Side-chain edits in a minibinder against ATP synthase subunit delta

The target is bacterial ATP synthase subunit delta, or possibly one domain of it: MKISKSASRYAQALLDLAIEQNKVDVIAADMKYMATVCAENRDLELMLESPVVKADKKLAVLNAIFDQFDKVTSLFVDLIVKNGREAYLSQIASSFDVLLKSHKGIVPVTLISAQKLDEQVKKEIVSKVQASTTGTVELTEKIDADLIGGFIVRMGDTQIDASVASQINKLKQRLTR

The starting design is a 63-residue minibinder: PTLKEMRKMTKEIFMEIFREEYKEEEKEEGGEEKINELVTAYMEVMLAVEEFFDDIEELEKRQ

The predicted pose of the binder on its target:
């Protein structure tokens, strides 16, 4: 999923403030809750994207849903709505998680495969990824049956596609060149 | 210094200003509203700093 540059700016500003205020854990929990609520409530996202819902009504809804947020987080949401960026709330929360993990030296790695990989294969993949980075790898495993076989490793902006579908496509390119 | 280093240094300068102003307002009885205003203003400043450096980086990519 593409993350807007604007969403990254908001997330970075919040992270910088959270570090200064010694509230990183509290604000991270608020951001994770916001991401969860947005992911589980399509109607909320539609309301936030609507050009006909007035900003004060959007804010009233957000404050009611997120009434347990830390004061800093609440001020941040107020600012986002004031600046007309409320449609980015989900992206901002996602960007905050990425920036926070980077700050902590955590490297999020997603391993996507058609079938659950053998533990030995996973260990070898993680080991090679760990050798290419200075941070601590956090592995998330996903199963995607649409892959014919093999796996995809996704790390930040880098993606290694060792799927059977990708290998077939590479062969086709060589033959039709 | 690199643009990355300049961005970091600029943010640290504004963070220090914020820290000093926060300490002064924290001493004032009934200063909660002023602290909220300061936090909001600080976030606005940081947004502007990020946008400024992002714009400069974009111009360098066009060269």

The target site is helical. Tyr10, Ala13, Leu14, Leu17, Val72, Leu75, Phe76 and Leu79 form a largely nonpolar surface, bordered by charged and polar residues including Arg9, Asp16, Glu20, Gln21, Lys71 and Lys82. The binder meets it with two helices. All structures and binding effects described here are computed predictions, not experimental measurements. Each design makes one edit to the current lead, which at first is the starting design.

The first edit is Arg19 to Gly, in the binder's first helix, where the arginine forms a salt bridge with target Glu20. It is predicted to be severely damaging. No reliable bound arrangement emerges, probably because glycine both removes the charge pair and destabilizes the helix.

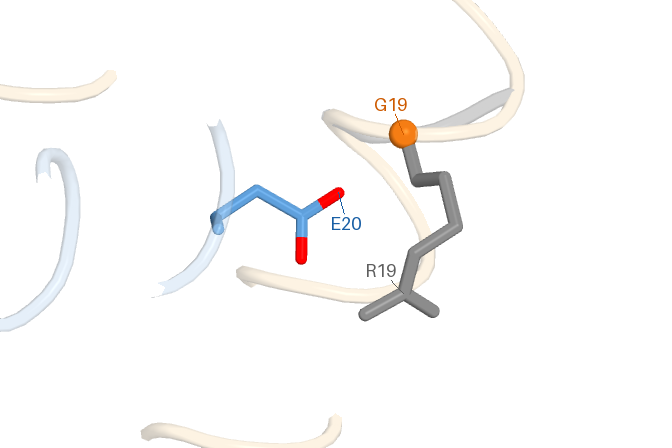
Arg19 to Gly near target Glu20, overlaid on the earlier pose, with the old side chain gray, the new residue orange and the target blue. In every panel, a dashed line is a polar contact in that particular model; some don't hold up in repeat predictions, and the text doesn't count them.

In the second helix, binder Glu51 rests against target Arg9. Changing Glu51 to Asp is computed to be strongly unfavorable, and the binder can no longer be placed with confidence. Since the charge is unchanged, the cause may be aspartate's shorter reach or its poorer fit in a helix.

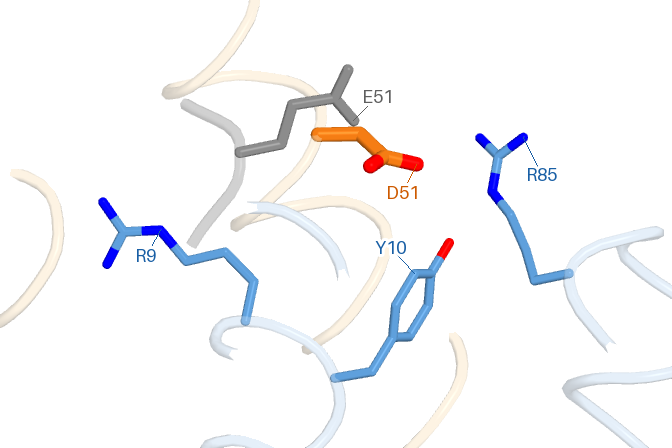
Glu51 to Asp, with target Arg9, Tyr10 and Arg85.

Leu47 to Trp alters a second-helix residue that touches target Arg9, Tyr10 and Ala13. This design is predicted to bind more weakly. Its position on the target is uncertain, and the large indole ring plausibly needs more room than this spot offers.

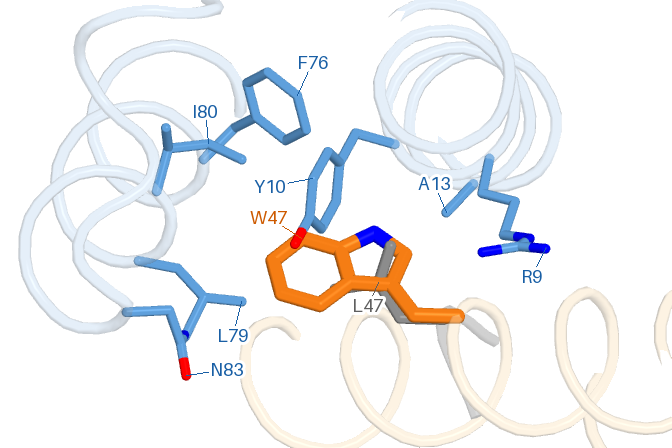
Leu47 to Trp, with target residues including Arg9, Tyr10, Ala13 and Phe76.

Leu47 to Ile changes the same residue, again facing target Arg9, Tyr10 and Ala13. The edit is predicted to be advantageous, and this design becomes the current lead. Isoleucine keeps Arg9 and Tyr10 but loses Ala13, so the contacts alone do not explain the gain. Its different branching may simply fit better.

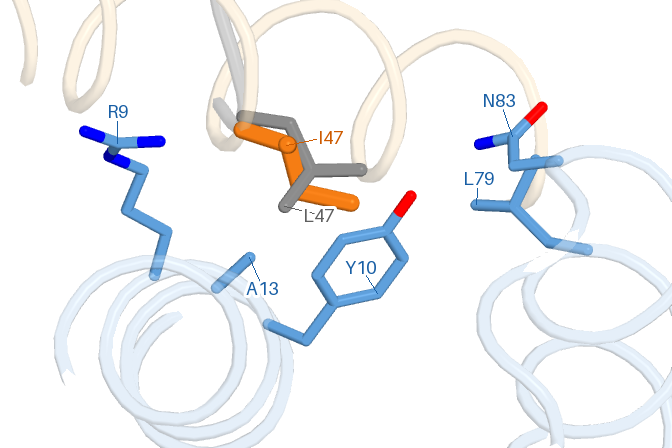
Leu47 to Ile, with target Arg9, Tyr10, Ala13 and Leu79.

One turn away, binder Met43 lies against target Leu17, Leu75 and Phe76. With Met43 to Gly, the design is predicted to bind far more weakly. No dependable complex is found, which suggests that the long nonpolar side chain anchors the binder in the middle of the hydrophobic surface.

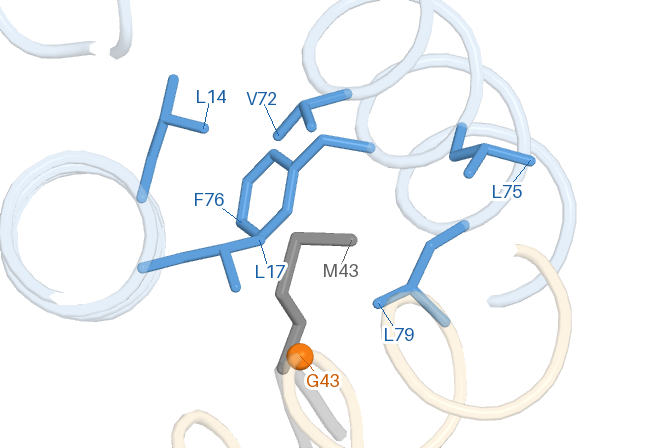
Met43 to Gly, with target Leu14, Leu17, Leu75 and Phe76.

Glu51 to Asp is now made in the lead carrying Ile47, where the glutamate still touches target Arg9. The change is computed to be unfavorable. Aspartate keeps that contact and even forms a salt bridge with Arg9, so the contacts do not account for the loss. An added charge pair is no guarantee of improvement.

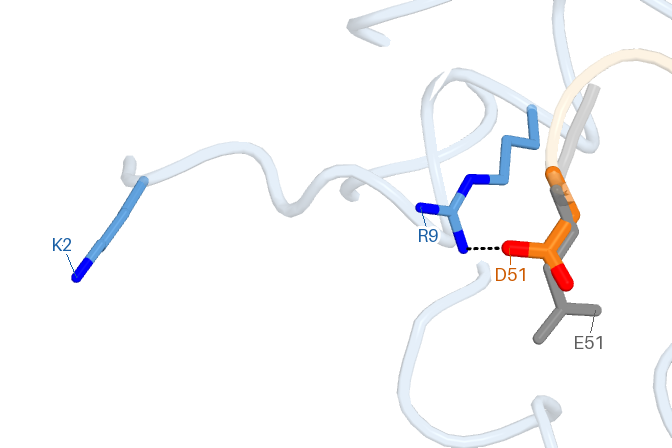
Glu51 to Asp, with target Lys2 and Arg9.

Asn36 to Asp puts a charge on a second-helix residue that contacts target Leu75. It is predicted to be tolerated, with no clear change, and the current lead stays. Aspartate retains Leu75 and pairs with target Lys71, while binder Ile47 picks up target Ala13. The new salt bridge may add little because water competes for both charges.

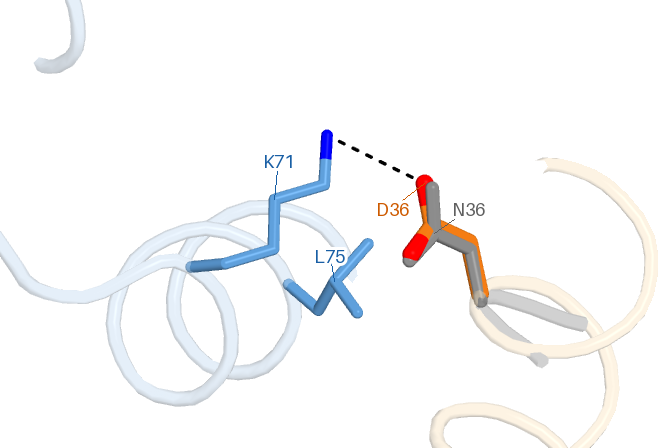
Asn36 to Asp, with target Lys71 and Leu75.

Arg19 to Tyr replaces the first helix's salt bridge partner for target Glu20 with an aromatic residue. The design is predicted to bind more weakly. Tyrosine only grazes Glu20. Taken with the glycine result, this suggests that the position needs positive charge and that bulk cannot substitute.

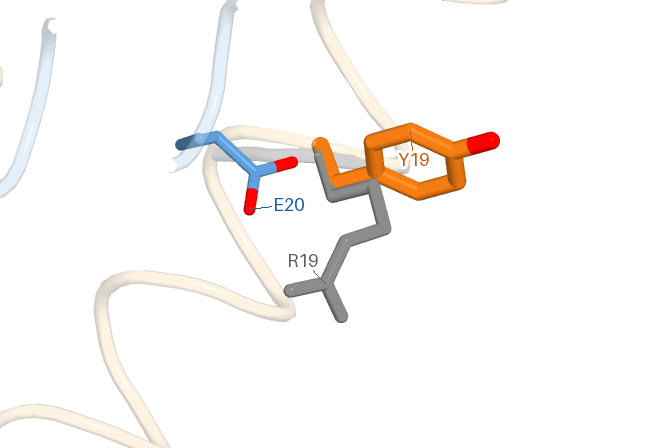
Arg19 to Tyr, with target Glu20.

Also in the first helix, Met15 lies against target Asp16 and Glu20 in the current lead. Met15 to Thr is computed to be favorable and is carried forward. Threonine touches only Glu20, but binder Val39 now reaches target Leu17, and binder Ile47 reaches target Ala13. A smaller, polar residue beside these acids may let the second helix settle closer.

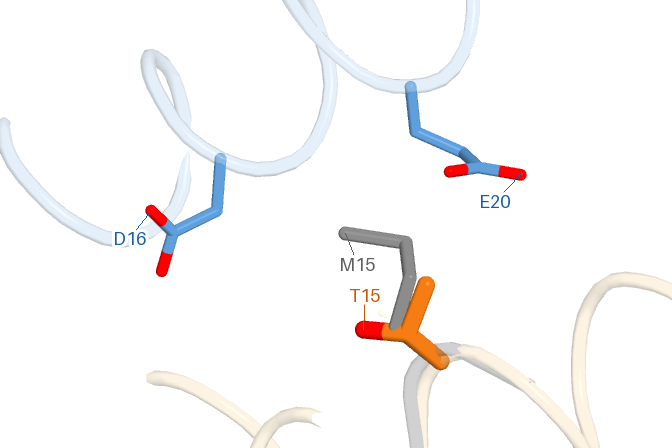
Met15 to Thr, with target Asp16 and Glu20.

Glu44 to Phe changes a second-helix residue that leans on target Leu79 and forms a salt bridge with target Lys82. The edit is predicted to be highly damaging. It leaves no trustworthy pose to inspect, so either the lost charge or the rigid ring could be responsible on this evidence.

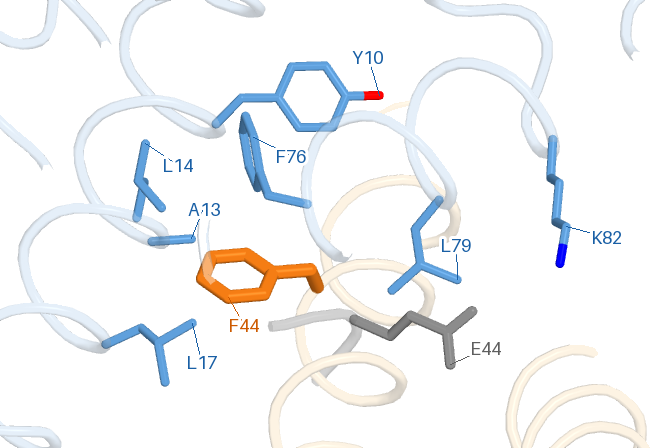
Glu44 to Phe, with target residues including Phe76, Leu79 and Lys82.

Binder Tyr42, in the second helix, covers target Leu17. Changing Tyr42 to Arg is computed to be very unfavorable. Arginine pairs with target Glu20 instead, while binder Phe18 and Val39 both lose Leu17, and Phe18 also loses Glu20. The salt bridge apparently cannot repay the disruption of this hydrophobic cluster.

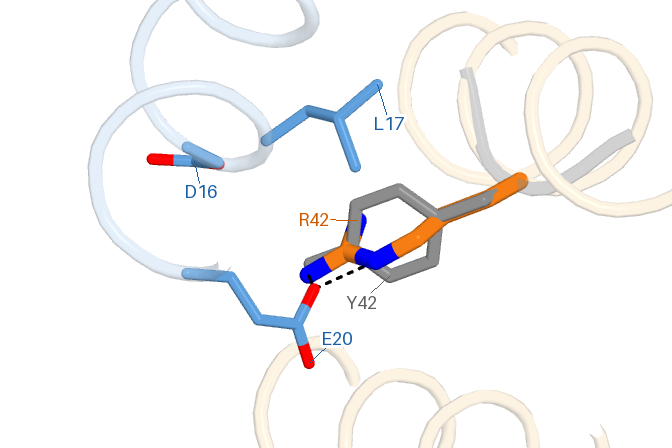
Tyr42 to Arg, with target Asp16, Leu17 and Glu20.

Val39 to Met lengthens a second-helix side chain that touches target Leu17 and Leu75. The design is predicted to bind more tightly and becomes the current lead. Methionine keeps both contacts and extends to target Gln21 and Val72. Binder Met43 adds target Ala13 and Leu14, although binder Phe18 loses target Glu20. The longer chain probably fills space that valine leaves empty.

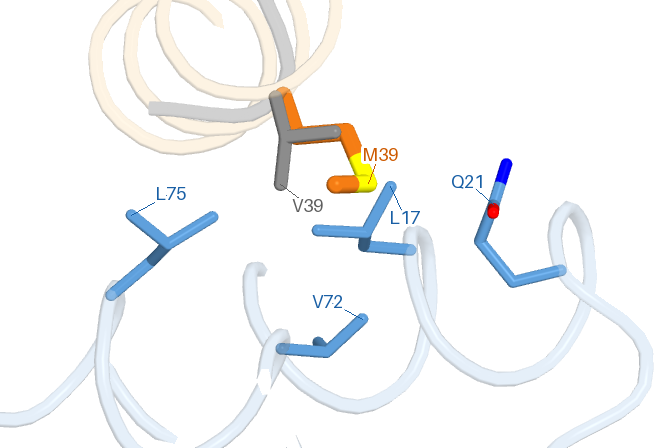
Val39 to Met, with target Leu17, Gln21, Val72 and Leu75.

Met39 to Gln places a polar chain of similar length where methionine meets target Leu17, Gln21, Val72 and Leu75. The effect is computed to be about neutral, so methionine stays. Glutamine loses Val72 but holds both leucines and hydrogen-bonds to Gln21, while binder Phe18 gains target Glu20 and Gln21. Reach may matter more here than a purely nonpolar character.

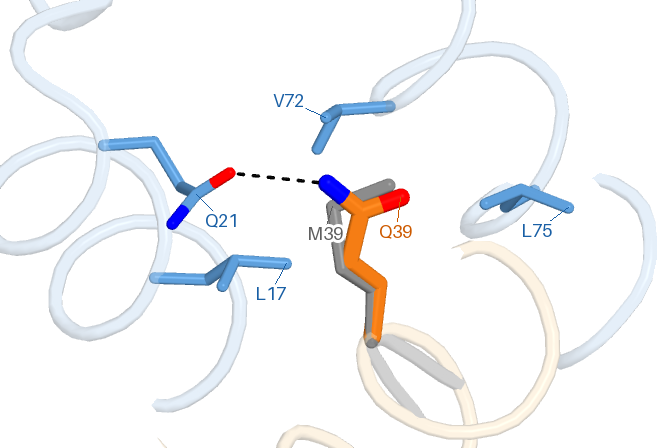
Met39 to Gln, with target Leu17, Gln21, Val72 and Leu75.

Glu44 to Met returns to the binder residue that touches target Leu79 and pairs with target Lys82. It is predicted to be tolerated, without displacing the current lead. Methionine keeps Leu79 and gives up the salt bridge. The charge therefore seems dispensable, which points to ring shape or bulk as the trouble with phenylalanine.

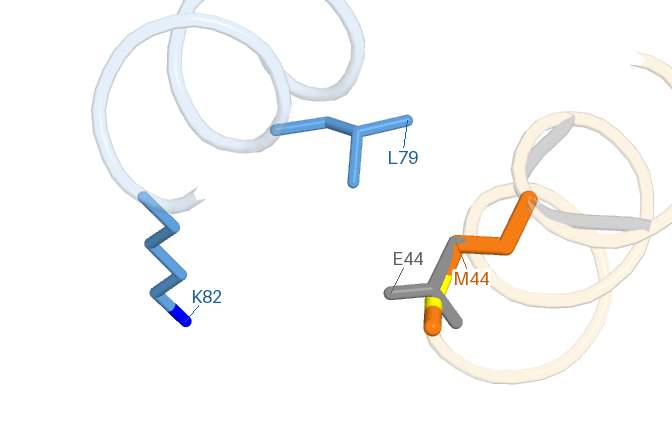
Glu44 to Met, with target Leu79 and Lys82.

Met39 to Trp brings a large ring to the position touching target Leu17, Gln21, Val72 and Leu75. This design is predicted to bind about as tightly as the current lead and is not adopted. Tryptophan keeps those neighbors, adds target Lys71 and hydrogen-bonds to Gln21. Binder Phe18 and Arg19 gain packing, while binder Met43 loses target Ala13. There seems to be room here, but little reward for extra size.

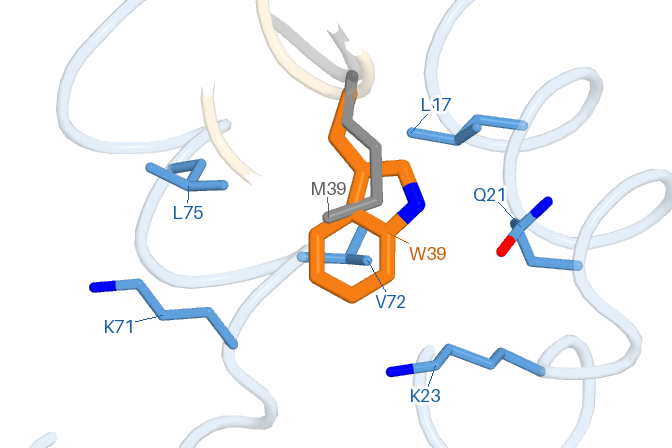
Met39 to Trp, with target Leu17, Gln21, Lys71, Val72 and Leu75.

Binder Ile47 sits against target Arg9, Tyr10 and Ala13, and Ile47 to Val shortens it by one carbon. The computed effect is negligible, and isoleucine is retained. Valine loses Ala13 but keeps the others. Both residues branch close to the backbone, a shape that may suit this spot better than that of leucine or tryptophan.

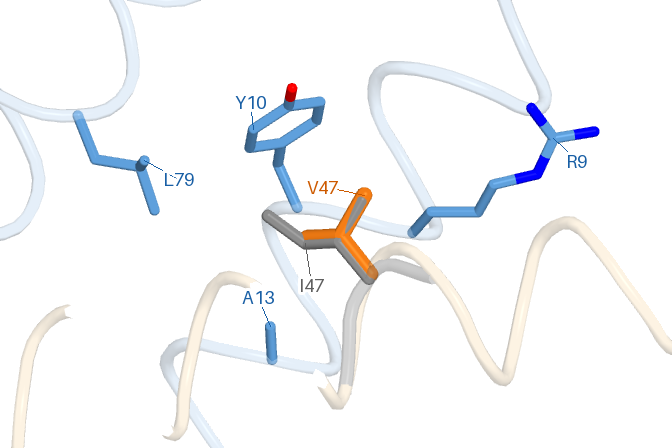
Ile47 to Val, with target Arg9, Tyr10, Ala13 and Leu79.

Asn36 to Ser shrinks the second-helix residue beside target Leu75. It is predicted to be tolerated, with no clear gain, and is not carried forward. Serine still touches Leu75, though binder Met39 loses target Val72. As with aspartate, the position appears indifferent to which small polar residue it holds.

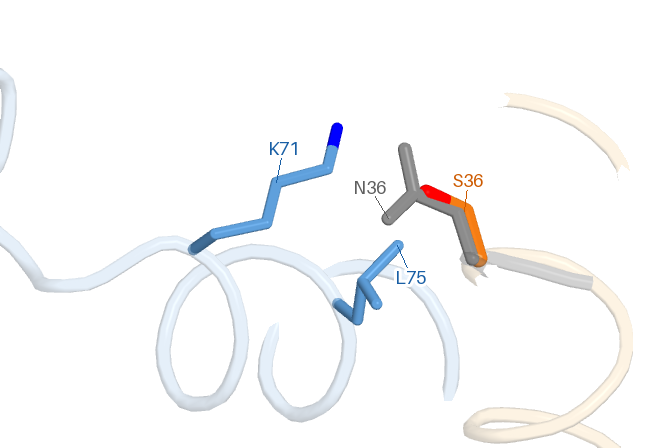
Asn36 to Ser, with target Lys71 and Leu75.

The best design overall combines Leu47 to Ile, Met15 to Thr and Val39 to Met. It is predicted to bind far more tightly than the start, and its interface is modelled with confidence.

Its sequence is: PTLKEMRKMTKEIFTEIFREEYKEEEKEEGGEEKINELMTAYMEVMIAVEEFFDDIEELEKRQ

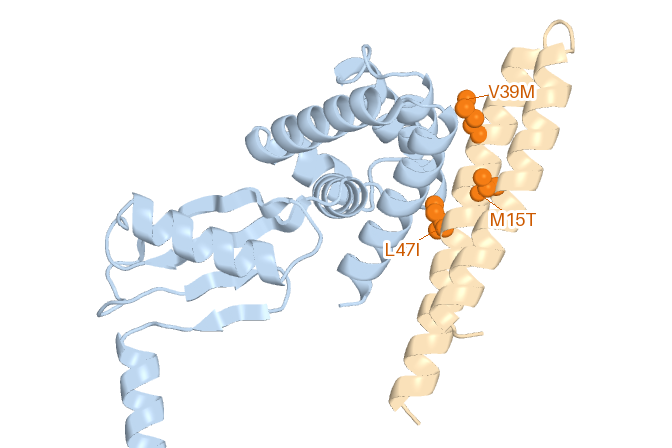
The final complex, with the target pale blue, the binder pale orange and the side chains that differ from the start as orange spheres.

The predictions favor a binder that covers the target's hydrophobic center, with Met43 reaching Leu17, Leu75 and Phe76, and with binder Phe18 and Tyr42 gathered around target Leu17. Binder position 39 prefers something longer than valine, with methionine, glutamine and tryptophan faring alike. Position 47 prefers compact isoleucine or valine against target Arg9 and Tyr10.

Around that center, they favor binder Thr15 and Arg19 beside target Glu20, and glutamate over aspartate at binder position 51. Position 44 accepts flexible glutamate or methionine, and position 36 accepts small polar residues. They disfavor glycine at 19 or 43, aromatic rings at 19, 44 or 47, and a new salt bridge at 42 that comes at the expense of packing around target Leu17.